Designing a minibinder against CFAP20

The target is cilia and flagella associated protein 20 (CFAP20): VRNGHIKRITDNDIQSLVLEIEGTNVSTTYITCPADPKKTLGIKLPFLVMIIKNLKKYFTFEVQVLDDKNVRRRFRASNYQSTTRVKPFICTMPMRLDDGWNQIQFNLSDFTRRAYGTNYIETLRVQIHANCRIRRVYFSDRLYSEDELPAEFRLYLPVQNKAK

The starting binder is: ELRDPSIMPFPVSPDERAYVFIFLRPFTDGGSGRRRFAVFEFQVVTVSSDVSEEEVERLYLRYARRLRRRIAAEEAADQ

The predicted pose of the binder on its target:
Amino acid sequence: VRNGHIKRITDNDIQSLVLEIEGTNVSTTYITCPADPKKTLGIKLPFLVMIIKNLKKYFTFEVQVLDDKNVRRRFRASNYQSTTRVKPFICTMPMRLDDGWNQIQFNLSDFTRRAYGTNYIETLRVQIHANCRIRRVYFSDRLYSEDELPAEFRLYLPVQNKAK
Amino acid sequence: ELRDPSIMPFPVSPDERAYVFIFLRPFTDGGSGRRRFAVFEFQVVTVSSDVSEEEVERLYLRYARRLRRRIAAEEAADQ
Repeated sequence: VRNGHIKRITDNDIQSLVLEIEGTNVSTTYITCPADPKKTLGIKLPFLVMIIKNLKKYFTFEVQVLDDKNVRRRFRASNYQSTTRVKPFICTMPMRLDDGWNQIQFNLSDFTRRAYGTNYIETLRVQIHANCRIRRVYFSDRLYSEDELPAEFRLYLPVQNKAK
Repeated sequence: ELRDPSIMPFPVSPDERAYVFIFLRPFTDGGSGRRRFAVFEFQVVTVSSDVSEEEVERLYLRYARRLRRRIAAEEAADQ
């Protein structure tokens, strides 16, 4: 029996292909971007948005940023963390998911300022662990309301021939 | 432009390997061109275990080309 999987599957609730990351060992079942530990993303867009489905299991997400003191700061969010803990290089925080699909929005500039008193410069790495389904992960220059988003960014896409 | 390729190997069986191909693409809303996004795209492919790393890299680049073509087609349709 395998301890986990990463697969593209069709989610019945939204009728769309999604990435499923599932495993009993959350710490070892993940995707990371960039995969090469010597490389970094260099994204200067401070809002990170994730459209993810709660699988009613442990889930962890991590993002690493560079601040204006040239320090790499890691933010780790999980649904089994009960309190926020701030350490010099990592801030761990609780993240509660509702049943079903969730839109999770992070203001990385705000997180960096509140946790460390420093300014966000750029995102270096994103790492997404079991257990979840991912519809969309993106960065943006500000938060947008649903009617402001391109159609492809929305959770439910109009792909049916329903009369209305 | 597509950003920084990311290839994550994931063993499936003695005979097969799976890879998660991760692409990061820019996206600017066609209105004023002021709404800016960077979007992750994911692909999962399974290959025989005897496929070389060089062949996997070529496969990754082929998916990257298809994605670029799809983005170009979407932008043309937005006109």

All structures and binding outcomes here are computed predictions, untested by experiment.

Problem: In the starting binder, our first parent, F42 rests on target L19 and I31, while E74 sits near the like-charged target E152. What does F42V/E74K do to affinity?

Solution: Predicted affinity is about unchanged, so the parent stays. V42 keeps target L19 but loses I31, and K74 only grazes target E152. Lost packing may offset relief from charge repulsion.

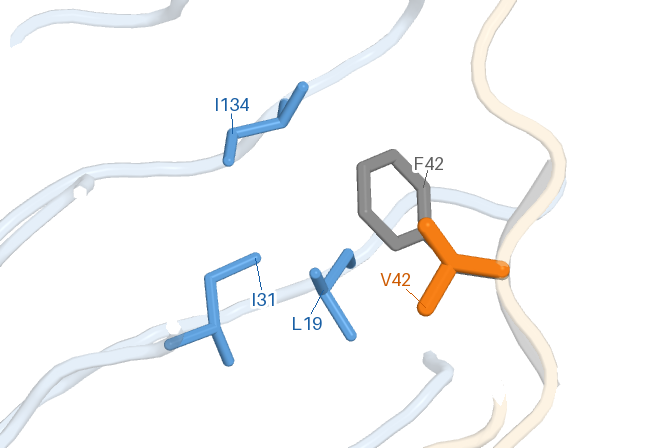
F42V beside target L19, I31 and I134, with the old side chain gray, the new one orange and target residues blue. In every panel, a dashed line is a polar contact in that particular model; the text follows the consensus of the predictions, so the two can differ.

Problem: On the binder's helix, Y60 has no steady target contact and E74 lies near target E152. What would you expect from Y60A/E74L?

Solution: Expect stronger binding, and this design becomes the parent. L74 packs against target E152, plausibly replacing repulsion with a useful contact, though Y60A may contribute too.

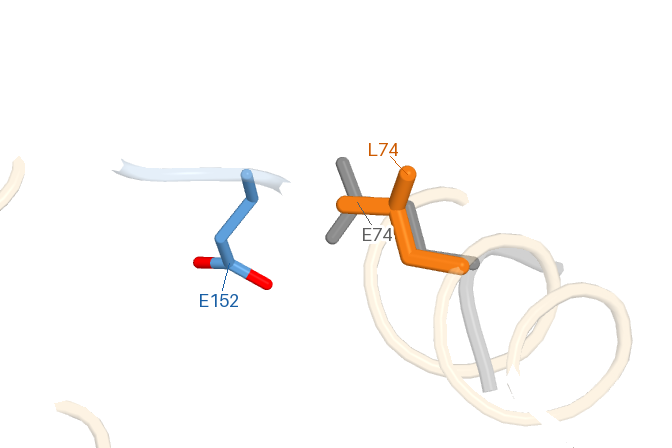
E74L beside target E152.

Problem: Binder I7 grazes target A35, R36 pairs its backbone with target D141, and V39 touches target Y138 and F153. Does binding survive I7V/R36K/V39P intact?

Solution: Yes, predicted binding is about the same, and the parent stays. V7 still grazes target A35, while P39 keeps only target F153. K36 preserves the backbone pairing, which presumably needs no particular side chain.

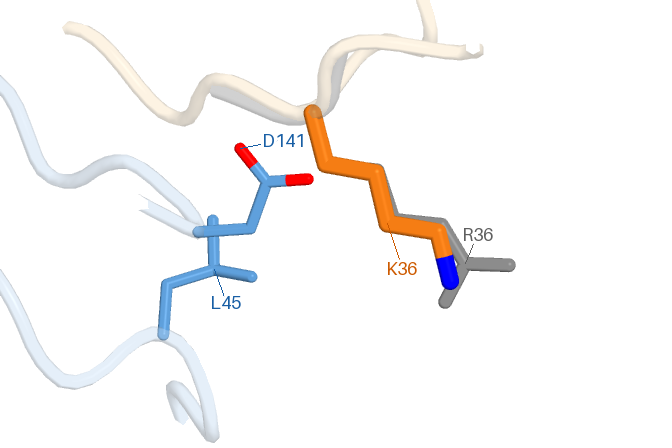
R36K beside target L45 and D141.

Problem: Binder L24 rests on target I43, loop residue R34 brushes target D141 and Y144, and F42 contacts target L19 and I31. What does L24N/R34N/F42Y do to affinity?

Solution: It lowers predicted affinity, so the parent stays. Y42 adds target I134 and a backbone hydrogen bond to target R8, but N24 scarcely reaches target I43 and N34 makes no steady contact. Polar asparagine probably suits the greasy patch under position 24 poorly.

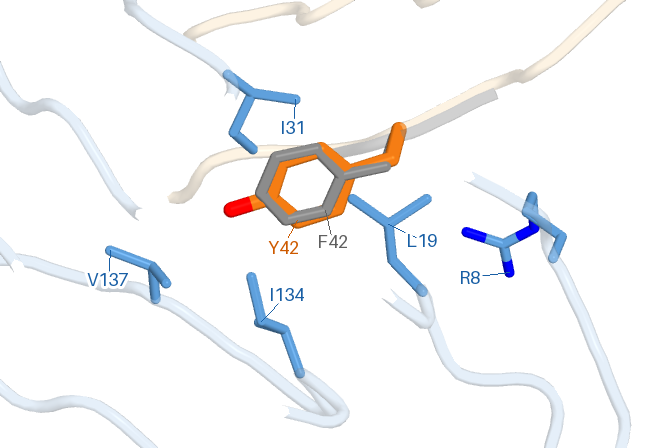
F42Y among target R8, L19, I31, I134 and V137.

Problem: F10, on the binder's first strand, covers target G4, H5, I6 and T29, while R34 brushes target D141 and Y144. What would you expect from F10S/R34Q?

Solution: Expect weaker binding, and the parent is kept. S10 reaches only target I6, and Q34 grazes target D141. Serine likely buries much less surface than the ring it replaces.

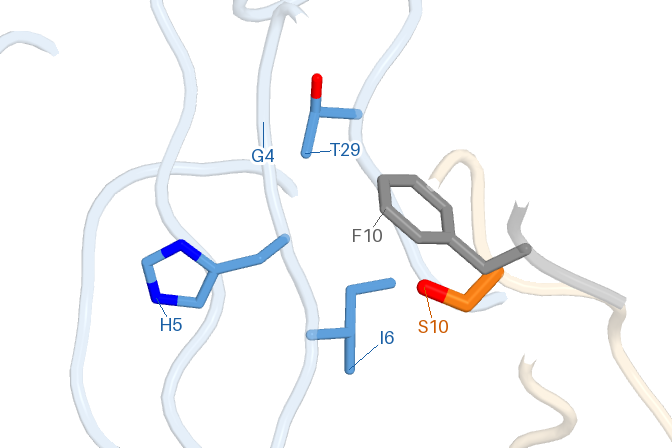
F10S beside target G4, H5, I6 and T29.

Problem: Binder F10 covers that same patch. On the third strand, A38 touches target I43 and pairs with the backbone of target F139, and V44 meets target K7 and R8. Does binding survive F10L/A38F/V44Y intact?

Solution: No, it is predicted to weaken, and the parent stays. L10 keeps only target I6, F38 adds target L45, and Y44 retains its neighbors. Binder V20 and I22 both lose target I31, so the added bulk may displace the second strand.

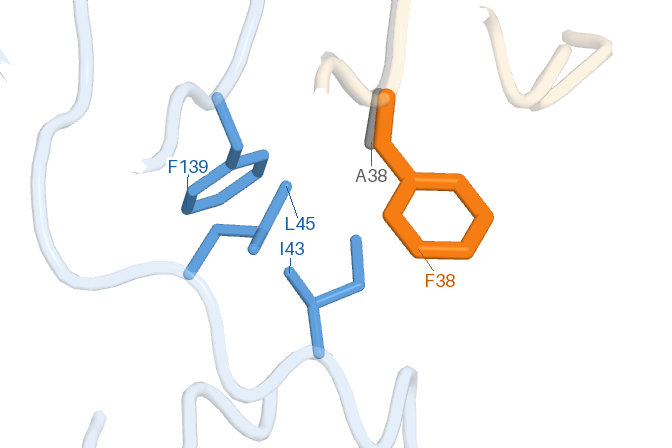
A38F beside target I43, L45 and F139.

Problem: Binder F10 lies over the target's I6 patch, F37 nestles among target Y138, S140, Y144, P150 and F153, and F40 contacts target C33, V126, V137 and F139. What does F10Y/F37Q/F40I do to affinity?

Solution: It sharply lowers predicted affinity, and the parent stays. Packing shrinks to target I6 for Y10, target Y138 and S140 for Q37, and target V137 for I40. Removing a ring from the aromatic pocket around position 37 is a likely cost, though no substitution is isolated.

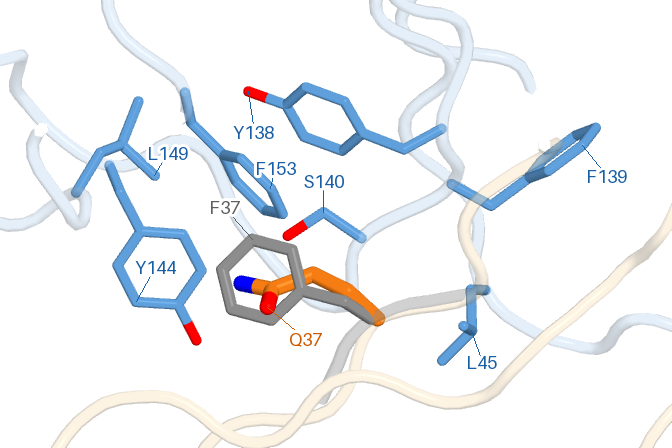
F37Q among target Y138, S140, Y144, L149 and F153.

Problem: Binder D4 has no steady contact, M8 lies along target Y30, I31 and T32, and F40 meets target C33, V126, V137 and F139. What would you expect from D4L/M8L/F40L?

Solution: Expect stronger binding, making this the new parent. L4 remains out of contact, L8 trades target Y30 for A35, and L40 keeps only target V137. Binder P5 now packs on target C33 and P34 and bonds to the backbone of target A35. A better-seated first strand may explain the gain, even though binder F10 retains only target I6.

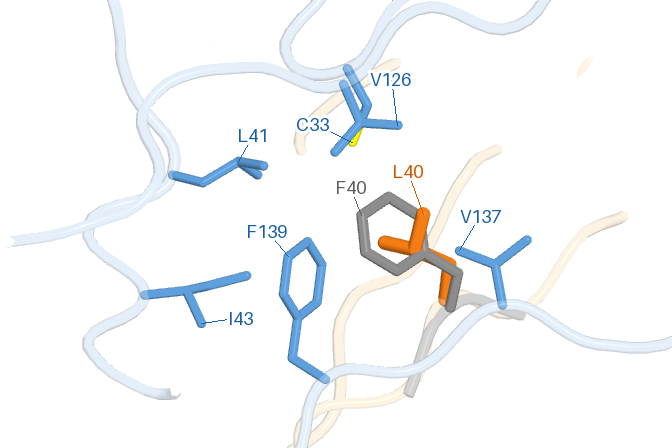
F40L among target C33, V126, V137 and F139.

Problem: I22, on the binder's second strand, touches target I31 and C33, and F37 fills the pocket of target Y138, S140, Y144, L149, P150 and F153. Does binding survive I22V/F37E intact?

Solution: No, modelled binding weakens, so the parent stays. V22 loses target I31, and E37 loses target Y144, L149 and P150. A carboxylate is probably costly to bury in this largely nonpolar pocket.

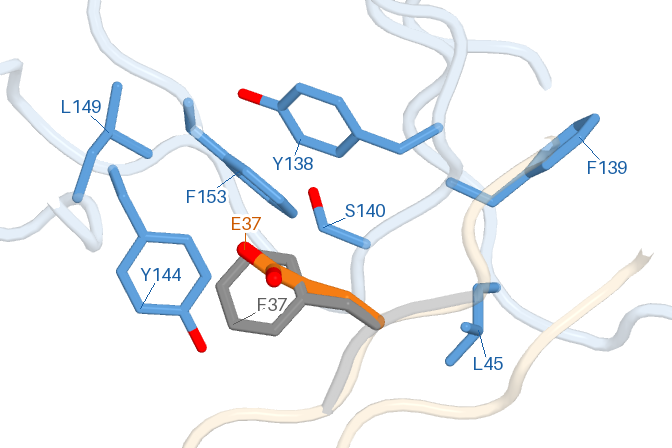
F37E among target Y138, S140, Y144, L149 and F153.

Problem: Binder P5 contacts target C33, P34, A35 and L41, P9 has no steady partner, and F27 rests on target P150 and F153. What does P5A/P9S/F27P do to affinity?

Solution: It leaves predicted affinity about unchanged, and the parent stays. A5 only skims its neighbors, S9 remains free, and P27 shifts to target L45. New packing by binder S6 on target C33 and P34, and by binder R35 on target P150, may compensate.

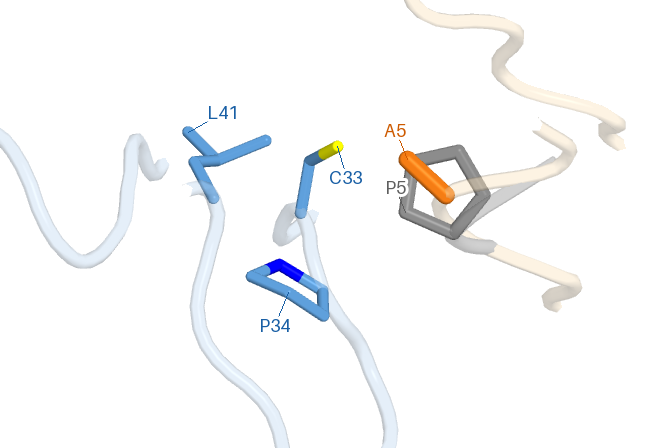
P5A beside target C33, P34 and L41.

Problem: Binder loop residue R35 touches target Y144 and hydrogen bonds to the backbone of target E148. L40 pairs with target V137, and F42 contacts target L19, I31 and V137. What would you expect from R35Y/L40I/F42Y?

Solution: Expect much weaker binding, so the parent is kept. Y35 merely brushes target L45, I40 adds target V126, and Y42 trades target I31 and V137 for hydrogen bonds to the backbone of target I134 and R135. Those bonds apparently cannot repay the lost packing and loop contacts.

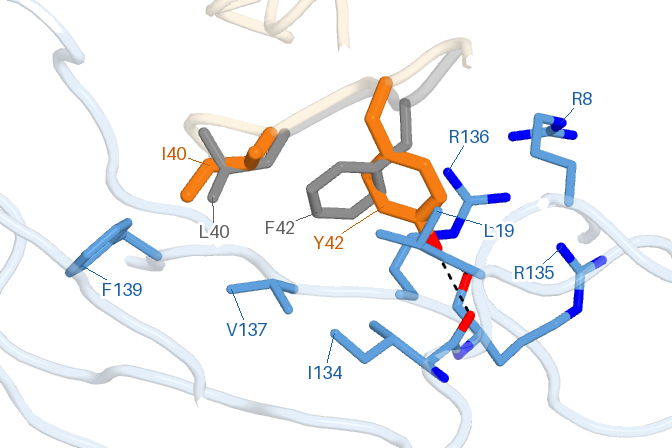
F42Y and L40I among target L19, I134, R135, V137 and F139.

Problem: Binder L8 lies on target I31, T32 and A35, L40 meets target V137, and L74 now just grazes target E152. Does binding survive L8M/L40F/L74E intact?

Solution: No, it is predicted to weaken, and the parent stays. M8 swaps target A35 for Y30, F40 regains target V126 and F139, and E74 has no steady contact. Binder F10 also gains contacts, but P5 and S6 lose hydrogen bonds to target A35 and T32, respectively. First-strand bonding may matter more than extra ring packing.

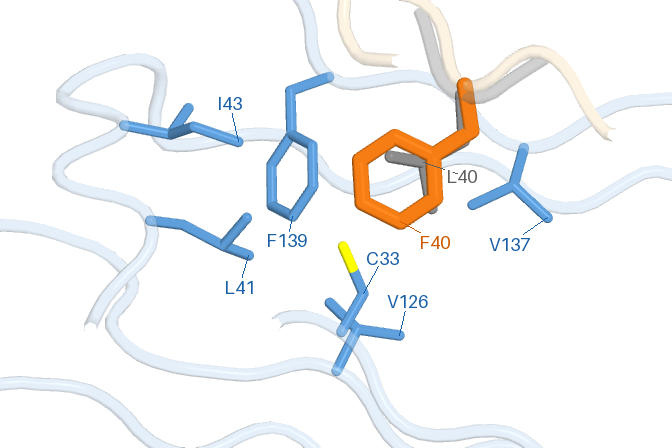
L40F among target C33, V126, V137 and F139.

Problem: Binder R25 forms a salt bridge with target E152 near the like-charged target R136. F27 rests on target P150 and F153, and L40 on target V137. What does R25Q/F27Y/L40A do to affinity?

Solution: It greatly lowers predicted affinity, and the parent stays. Y27 and A40 keep their partners, but Q25 loses the bridge and binder P5 lets go of target C33, P34 and A35. The missing charge and the smaller side chain at 40 are both plausible causes.

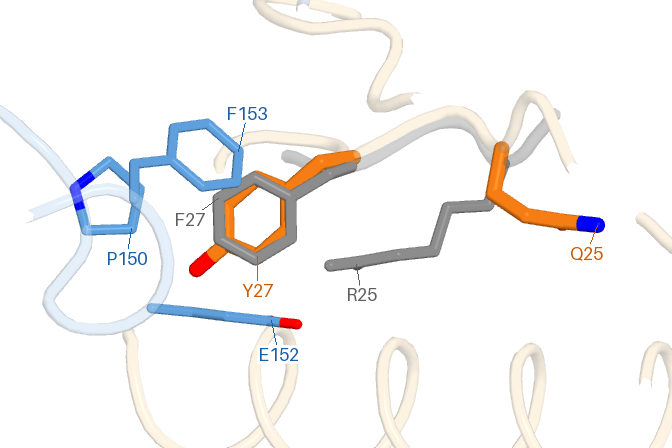
F27Y and R25Q beside target P150, E152 and F153.

Problem: Binder R25 bridges to target E152, and L40 packs and pairs with target V137. What would you expect from R25S/L40Q?

Solution: Expect far weaker binding, leaving the parent in place. S25 has no steady contact, Q40 retains target V137, and binder P5 again slips away. Binder R70 picks up a bridge to target E152, seemingly too little to offset losing R25 and putting an amide in a hydrophobic site.

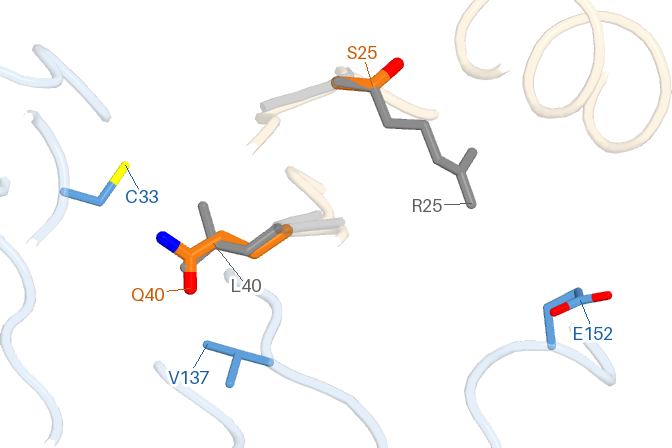
L40Q and R25S with target C33, V137 and E152.

Problem: Binder P5 contacts target C33, P34, A35 and L41, F27 lies on target P150 and F153, and Q43 brushes target R8. Does binding survive P5A/F27M/Q43E intact?

Solution: Yes, and it is predicted to improve, giving a new parent. A5 loosens while binder S6 settles on target C33 and P34. M27 keeps both partners, and E43 still only brushes target R8. Methionine's flexibility or glutamate's attraction to arginine might help, but the contacts do not clearly explain the gain.

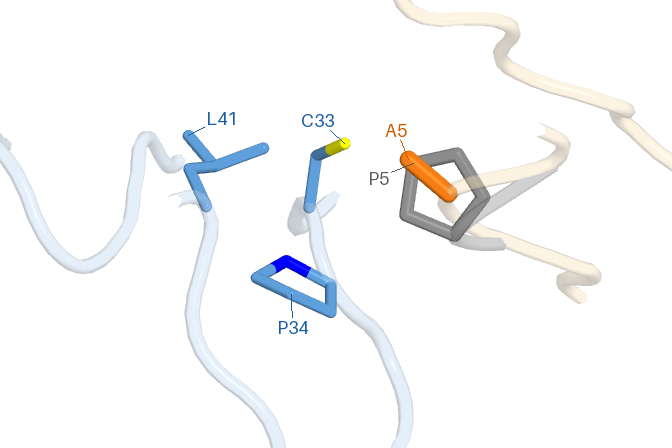
P5A beside target C33, P34 and L41.

Problem: Binder L8 touches target I31, T32 and A35, L24 rests on target I43, and V39 meets target Y138 and F153. What does L8P/L24H/V39M do to affinity?

Solution: It steeply lowers predicted affinity, so the parent stays. H24 keeps target I43 and M39 adds target R136, but P8 loses target I31 and hardly reaches the others. Binder R3 and S6 also lose contacts, suggesting that proline, which lacks a backbone NH, unsettles the first strand here.

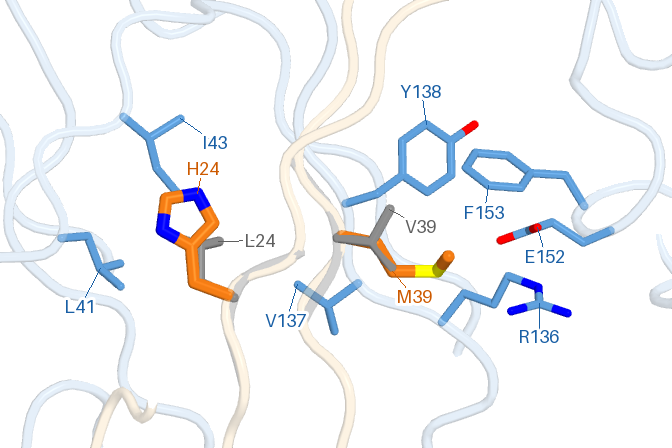
V39M and L24H among target I43, R136, Y138 and F153.

The best design carries D4L/P5A/M8L/F27M/F40L/Q43E/Y60A/E74L. Its modelled interface is confident, and it is predicted to bind far better than the start.

Its sequence is: ELRLASILPFPVSPDERAYVFIFLRPMTDGGSGRRRFAVLEFEVVTVSSDVSEEEVERLALRYARRLRRRIAALEAADQ

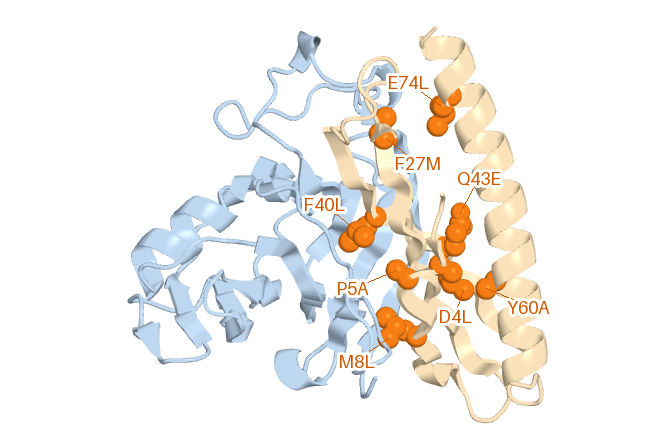
The final complex, with the target pale blue, the binder pale orange and side chains that differ from the start as orange spheres.

What does this target want? Substitutions always come in groups here, so each preference is an inference. The predictions favor a third strand whose positions 36, 38 and 40 pair with the backbone of target D141, F139 and V137. Along it, they favor phenylalanine at 37 in the pocket around target Y138, Y144 and F153, leucine at 40, and a nonpolar residue at 42 against target L19.

On the binder's other strands, they favor S6 and L8 along target I31 to A35, F10 on target I6, L24 on target I43, and M27 on target P150 and F153. Target E152 is best met by arginine at binder position 25, with leucine rather than glutamate at 74.

The predictions disfavor designs with polar residues at binder positions 24 or 37, tyrosine at 35 or 42, proline at 8, replacements for F10 or R25, or isoleucine, alanine or glutamine at 40. They also caution against adding bulk that gains a local contact while loosening a neighboring strand.